Student: Here are the two sequences.

The target, Jumonji domain containing 8 from Neognathae birds, possibly a single domain: MEQLNGAVAFGIAGSGSGVPFHWHGPGYSEVIFGRKRWFLYPPDKTPHFHPNETTLAWLHHTYPALPLAERPLECTLRPGEVLYFPDRWWHATLNLDTSVFISTFLG

The starting nanobody: QVQLVESGGGLVQAGDSLRLSCAASGRTSSIKFMGWFRQAPGKERERVASILISEDKIDYADSVKGRFTISRDNAKRTLYLQMNTLKPEDTAVYYCAALDSSQRLYWGQGTQVTVSS

In silico complex, binder last:
Amino acid sequence: MEQLNGAVAFGIAGSGSGVPFHWHGPGYSEVIFGRKRWFLYPPDKTPHFHPNETTLAWLHHTYPALPLAERPLECTLRPGEVLYFPDRWWHATLNLDTSVFISTFLG
Amino acid sequence: QVQLVESGGGLVQAGDSLRLSCAASGRTSSIKFMGWFRQAPGKERERVASILISEDKIDYADSVKGRFTISRDNAKRTLYLQMNTLKPEDTAVYYCAALDSSQRLYWGQGTQVTVSS
């Protein structure tokens, strides 16, 4: 999902939804309501995922079979928490609740 | 299009209470989320309290839990923030925000709250 440089995006998305693995320029994201789970890989460590697989399906079918060394960095953002995603880092998201969020894209 | 107008700010002493109001007008039936945010000089805007209208759920920042109460008057389309036991660190411009079903974000002009020690 491509975003404009310097753009601010606001969203609301339902439980179980999310964005599959992709990468873009750096930014940060804040959860205002709900909880959002993030999965990240550095640019040189391509995630194992299927192109049309939702994050929820990936979590159920691919993630459990990953070797320990190939598991992503993870965190769950709660309201008021901010995640910085560096340039070209892979990331996928999963909303654990209906979530309201603000993302700012720096480059 | 939605317009938001805050009122009820002022200068008070530590320990006092204030009630902020946010009157919403225009196409308010599509609003799915409303909240109060605040911004002190030289600091980033932070959330204070919010309502996810579609699921009737309320959330508070840790710094205001137990002291502030958010509520909404459905008939008047007004969002309230009851602020009790005010502290100097609550000093800020308080903004009302709303997010509609098309994911458009609306802000009010803000109302100043100043809490003297």

Where do they meet?

Tutor: On a largely hydrophobic patch of the target: strand residues Phe10, Gly11, Ile12, Ile32, Phe33, Gly80 and Val100, with loop residues Pro79 and Thr98. Numbering is sequential along each chain, with no antibody scheme, and both chains have a Phe33. Every structure and outcome here comes from computation, not from an assay.

Student: The first step is Leu52→Pro. The binder's Leu52, in CDR2, rests against target Phe33 and Thr98. Before I order it, is it predicted to hurt binding?

Tutor: Yes, predicted binding suffers, and the model cannot place the variant reliably. Proline has less reach and restricts the backbone, so it probably disturbs the loop's fit.

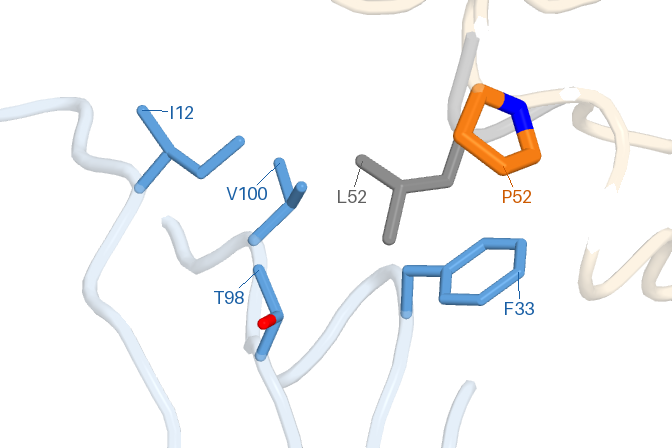
Leu52→Pro overlaid on the earlier pose near target Phe33 and Thr98, with the old side chain gray, the new one orange and target residues blue. These views use one predicted model apiece and draw its polar contacts as dashes; a bond that most other predictions lack is treated as absent in the text.

Student: Binder Phe33, in CDR1, lies against target Ile32, Phe33 and Val100, while Leu99, in CDR3, meets target Ile12. Does Phe33→Ala + Leu99→Asn compromise recognition?

Tutor: Yes, modelled recognition is compromised, with no dependable pose. Both mutations remove hydrophobic surface, and either could be responsible.

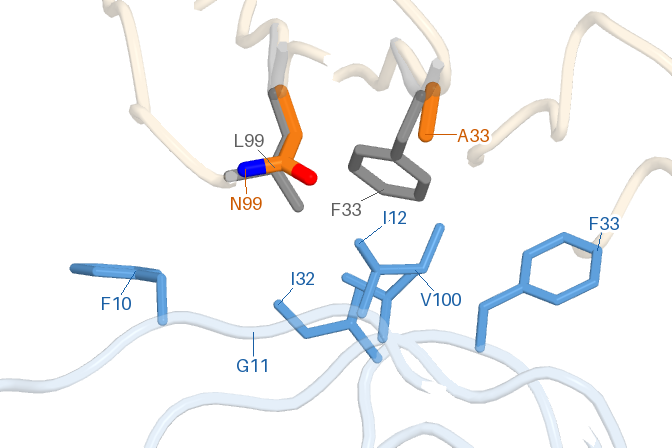
Phe33→Ala + Leu99→Asn overlaid on the earlier pose near target Ile12, Ile32, Phe33 and Val100.

Student: What happens with Phe33→Ile alone, against those same three target residues?

Tutor: Predicted binding goes down, and the placement is uncertain. Isoleucine is hydrophobic too, so the patch may need the breadth of a flat ring.

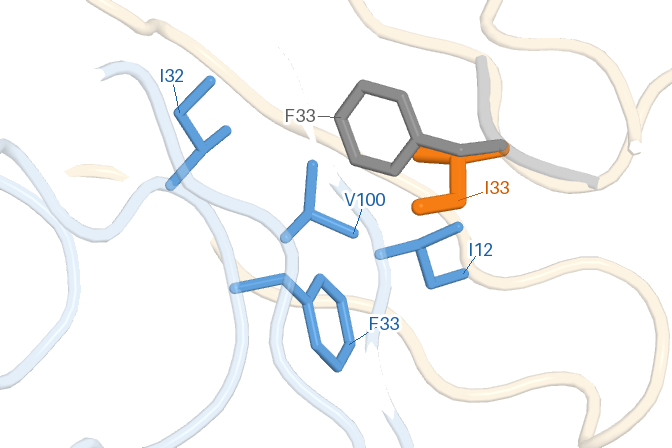
Phe33→Ile overlaid on the earlier pose near target Ile32, Phe33 and Val100.

Student: In CDR2, Ser50 grazes target Ile32 and Phe33, and Glu55 hydrogen-bonds to target Thr98. Does Ser50→Asn + Glu55→Gln bring stronger predicted binding than the running best?

Tutor: No, computed binding weakens, and no clear pose emerges. Asparagine might crowd the hydrophobic residues, or glutamine might accept the hydrogen bond less well.

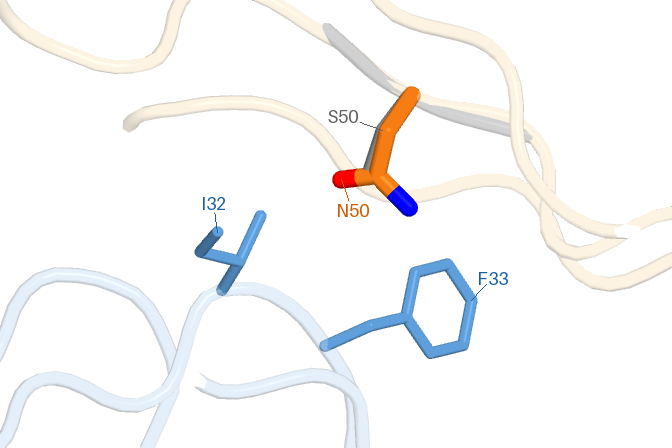
Ser50→Asn overlaid on the earlier pose beside target Ile32 and Phe33.

Student: How does Leu99→Phe look, at the contact with target Ile12?

Tutor: Poor: predicted binding deteriorates, and the pose is doubtful. A rigid ring may be too bulky for the space leucine occupies.

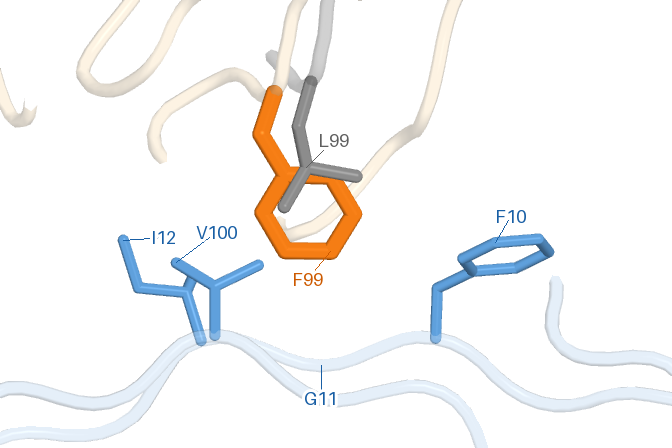
Leu99→Phe near target Phe10, Gly11, Ile12 and Val100.

Student: The binder's Lys57, in CDR2, leans on target Phe33. Would Lys57→Arg hurt binding?

Tutor: Yes, binding is expected to suffer, and the variant has no trustworthy placement. The charge is conserved, so arginine's broader tip may be the difficulty.

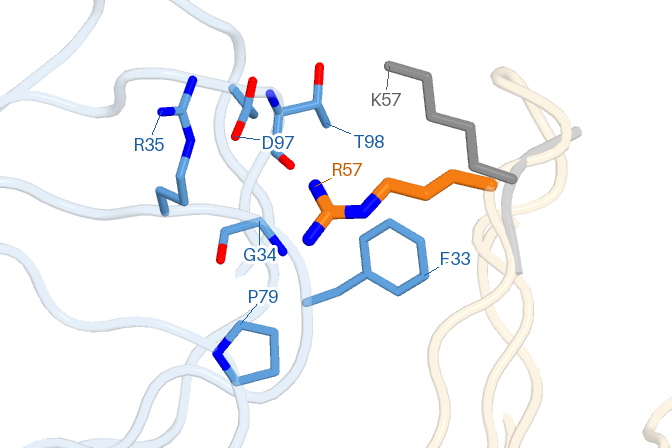
Lys57→Arg overlaid on the earlier pose near target Phe33, Arg35 and Asp97.

Student: Binder Lys32, in CDR1, only brushes target Ile12. Does Lys32→Phe compromise recognition?

Tutor: Yes, in the prediction it does, leaving the pose unresolved. A ring could in principle suit isoleucine, and such a faint original contact doesn't explain the loss.

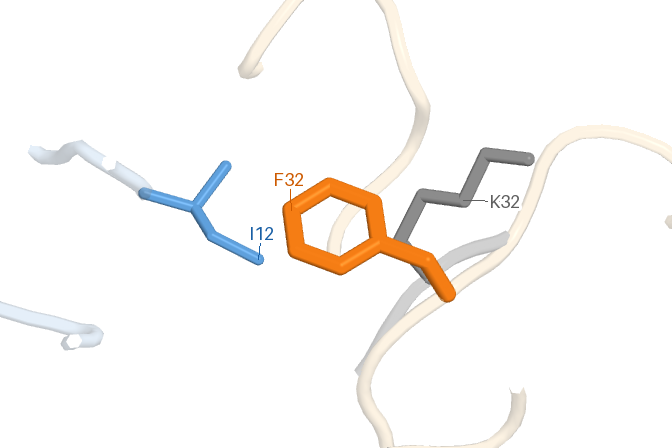
Lys32→Phe overlaid on the earlier pose beside target Ile12.

Student: What happens with Phe33→His + Leu52→Pro? Both original residues press on target Phe33 and its neighbors.

Tutor: Modelled binding goes down, without a credible pose. Histidine is smaller and more polar than phenylalanine, but the proline is unfavorable alone, so histidine's share is unknown.

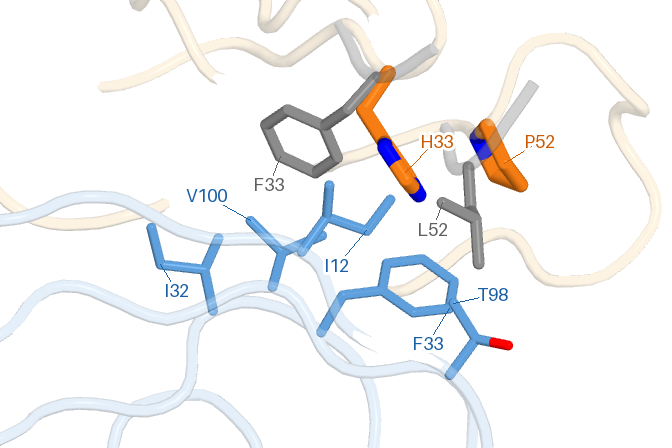
Phe33→His + Leu52→Pro overlaid on the earlier pose near target Ile32, Phe33, Thr98 and Val100.

Student: Gln103, in CDR3, sits against target Gly11 and Ile12 and hydrogen-bonds to the Ile12 backbone. Does Gln103→Thr strengthen binding?

Tutor: No, predicted binding roughly matches the running best, which remains the starting design. The shorter threonine only skims target Phe10, Gly11 and Ile12, and binder Asp59 loses its contact with target Pro79. The backbone hydrogen bond disappears too, so it seems dispensable.

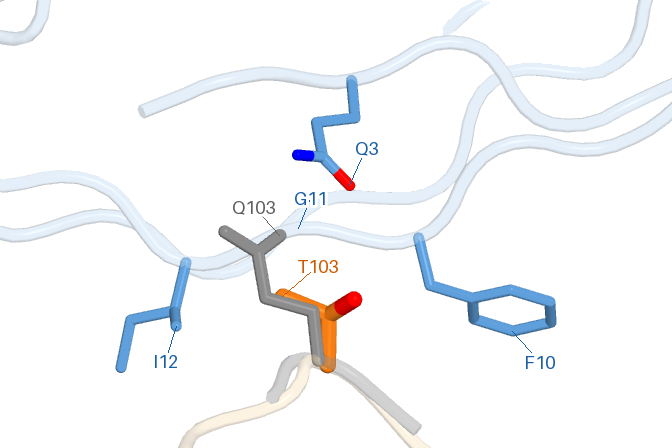
Gln103→Thr beside target Phe10, Gly11 and Ile12.

Student: How does Glu55→Leu + Ile58→Val look? Glu55 bonds to target Thr98, and Ile58, also in CDR2, hardly reaches target Phe33.

Tutor: Poor: computed binding deteriorates, and the docking is unreliable. Leucine's side chain cannot hydrogen-bond, which is a plausible cause, though the pair doesn't isolate it.

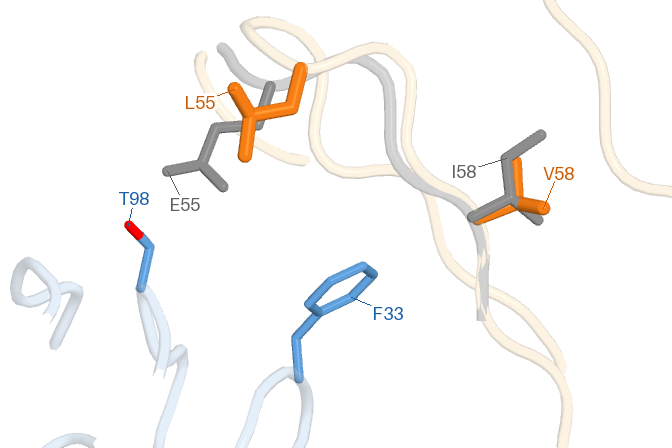
Glu55→Leu + Ile58→Val overlaid on the earlier pose near target Phe33 and Thr98.

Student: Ser54, in CDR2, has no consistent contact with the target. Before I order Ser54→Asp, does it hurt binding?

Tutor: No, it is predicted to help, and this variant becomes the running best. Aspartate makes no lasting contact either, so contacts don't explain the gain. An effect on loop shape or overall charge is possible.

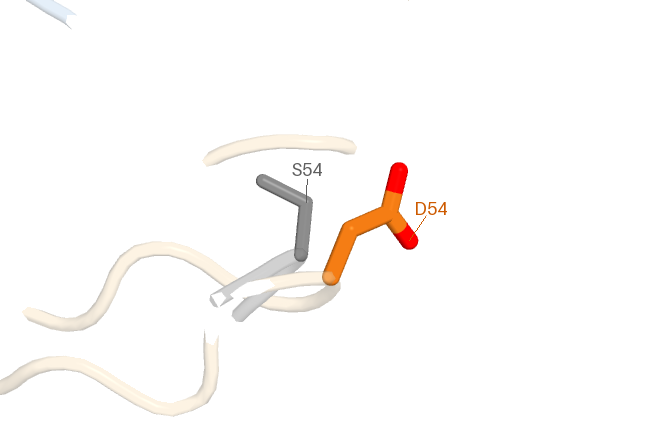
Ser54→Asp, with no target residue close enough to be drawn.

Student: With Asp54 in place, does Asp59→Thr compromise recognition? This CDR2 aspartate nestles against target Phe33 and Pro79.

Tutor: Yes, predicted recognition is badly compromised, and the pose becomes uncertain. Threonine drops the charge and branches close to the backbone, and either change might spoil the fit.

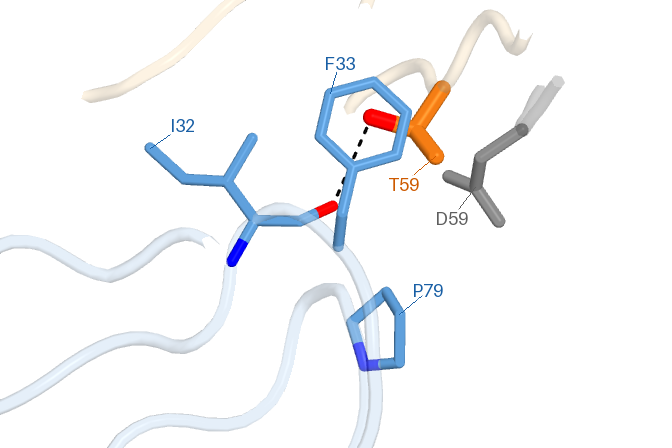
Asp59→Thr near target Ile32, Phe33 and Pro79.

Student: What happens to Phe33→Ile in this background, where the binder's ring contacts target Ile32 and Val100?

Tutor: Predicted binding falls steeply, with no convincing placement. Isoleucine again seems unable to stand in for the ring.

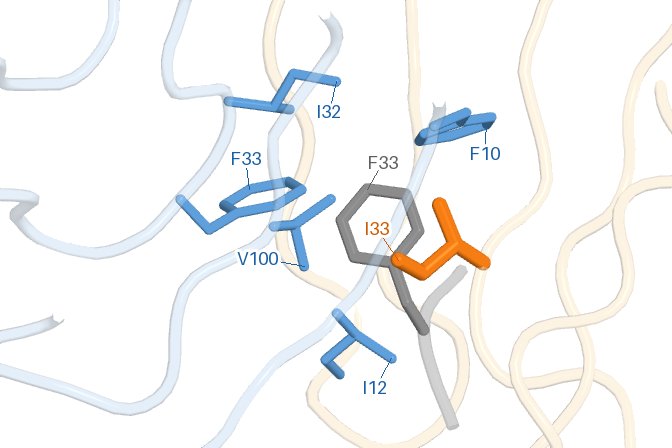
Phe33→Ile near target Ile12, Ile32, Phe33 and Val100.

Student: Leu99 still touches target Ile12. Does Leu99→Gln bring stronger binding?

Tutor: No, modelled binding weakens greatly, and the pose is unsettled. An amide is a poor partner for isoleucine. Taken with the phenylalanine result, this suggests that both hydrophobicity and size matter here.

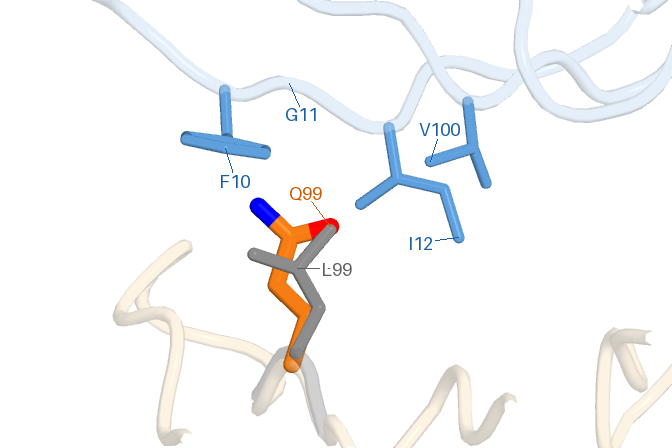
Leu99→Gln overlaid on the earlier pose near target Phe10, Ile12 and Val100.

Student: How does Ile58→Val + Gln103→Glu look? Ile58 grazes target Phe33, while Gln103 rests on target Gly11 and bonds to the Ile12 backbone.

Tutor: Promising: predicted binding improves, and both mutations join Asp54 in the running best. Val58 and Glu103 keep the same contacts as before. Glutamate may accept a backbone hydrogen bond more strongly, but neither mutation can be credited separately.

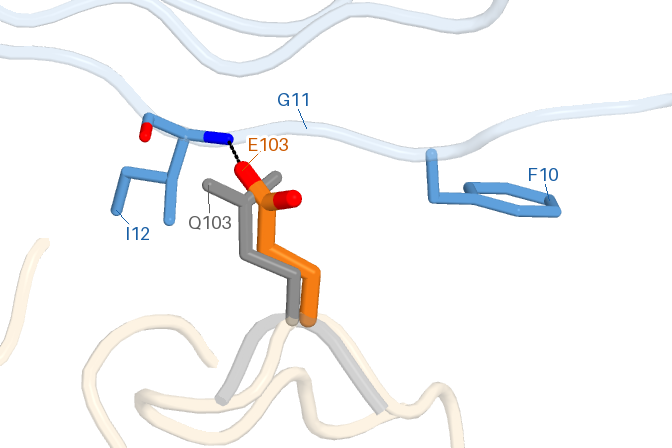
Gln103→Glu beside target Phe10, Gly11 and Ile12.

Student: Binder Phe33 covers target Ile32, Phe33 and Val100, and Val58 lightly touches target Phe33. Would Phe33→Leu + Val58→Ile hurt binding?

Tutor: Yes, predicted binding suffers heavily, with no reliable pose. Losing the ring is the likelier cause, given the isoleucine results at position 33, but the reversion at 58 may contribute.

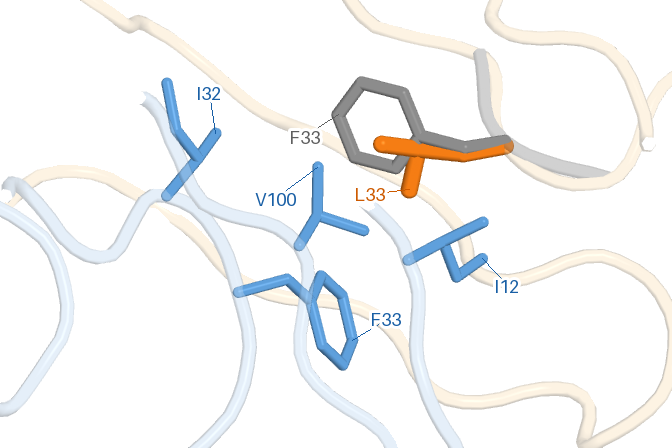
Phe33→Leu overlaid on the earlier pose near target Ile32, Phe33 and Val100.

Student: Does Ser50→Asp compromise recognition, where serine just reaches target Ile32 and Phe33?

Tutor: Yes, computed recognition is severely compromised, and the model cannot settle on a placement. A larger, charged group probably fits badly against these hydrophobic residues, and crowding would also agree with the earlier asparagine pair.

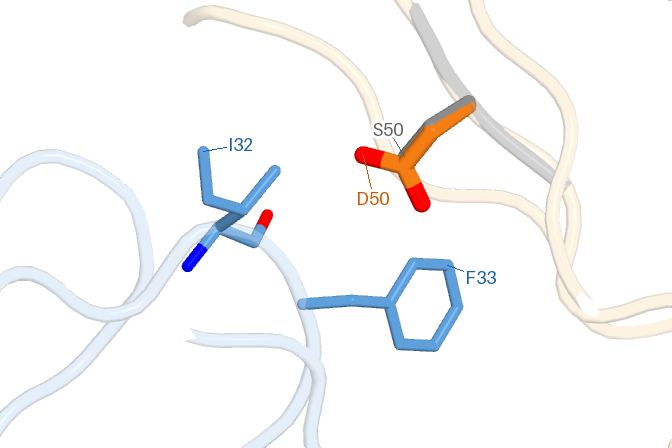
Ser50→Asp overlaid on the earlier pose beside target Ile32 and Phe33.

Student: What happens with Leu52→Met + Asp59→Ser? Both original residues contact target Phe33, with Leu52 also meeting Thr98 and Asp59 meeting Pro79.

Tutor: Expected binding drops sharply, and the pose is in doubt. Serine, like threonine, removes the carboxylate at 59, which may matter, but methionine could also fit less well than leucine.

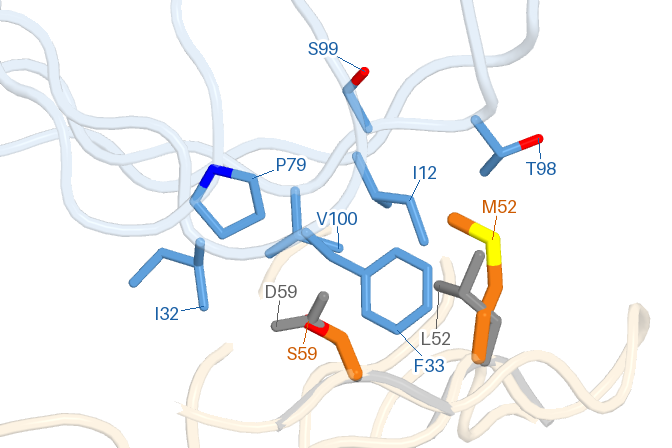
Leu52→Met + Asp59→Ser overlaid on the earlier pose near target Phe33, Pro79 and Thr98.

Student: Leu105, in CDR3, lies against target Phe10. Does Leu105→Met bring stronger binding than the running best?

Tutor: Yes, stronger binding is predicted, and the mutation is kept. Methionine holds the same contact, and its flexible, sulfur-containing chain may settle more closely against the aromatic ring.

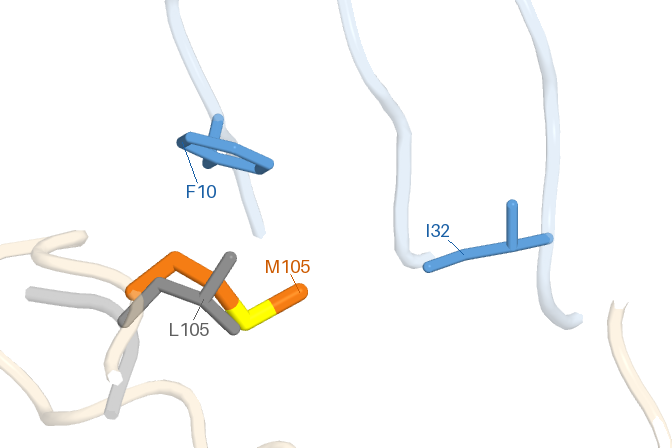
Leu105→Met near target Phe10 and Ile32.

Student: Which design comes out best overall?

Tutor: The one carrying Ser54→Asp + Ile58→Val + Gln103→Glu + Leu105→Met. It is predicted to bind far better than the start, with a confidently modelled interface.

Its sequence is: QVQLVESGGGLVQAGDSLRLSCAASGRTSSIKFMGWFRQAPGKERERVASILIDEDKVDYADSVKGRFTISRDNAKRTLYLQMNTLKPEDTAVYYCAALDSSERMYWGQGTQVTVSS

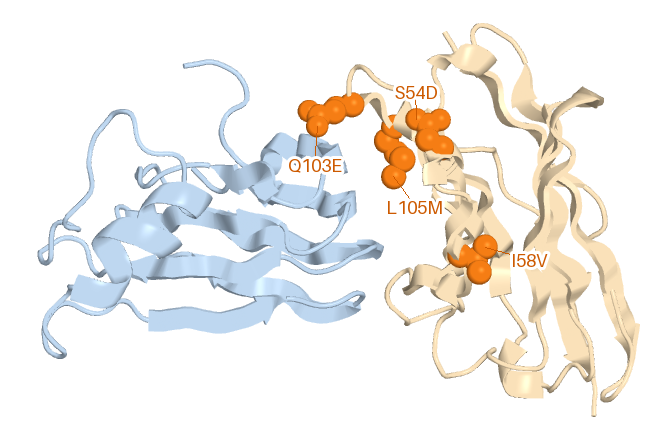
The final complex, with the target pale blue, the binder pale orange and side chains that differ from the start as orange spheres.

Student: So what does this target want from a binder?

Tutor: The predictions favor a closely fitted hydrophobic center: phenylalanine at binder position 33 against target Ile32, Phe33 and Val100, leucine at 52 against target Phe33 and Thr98, leucine at 99 against target Ile12, and methionine at 105 against target Phe10.

Around that center, they favor keeping binder Lys57 and Asp59 against target Phe33, a small serine at 50, and Lys32. Binder Glu55 bonds to target Thr98, though it is never varied alone, and framework Arg47 meets target Pro79 but goes untested. Position 103 is more tolerant, with Glu103 favored together with Val58, while Asp54 helps without a steady contact.

They argue against aliphatic replacements for the ring at 33, proline at 52, an aromatic or polar residue at 99, a negative charge at 50, and threonine at 59. Even a mild swap such as Lys57→Arg is disfavored around target Phe33.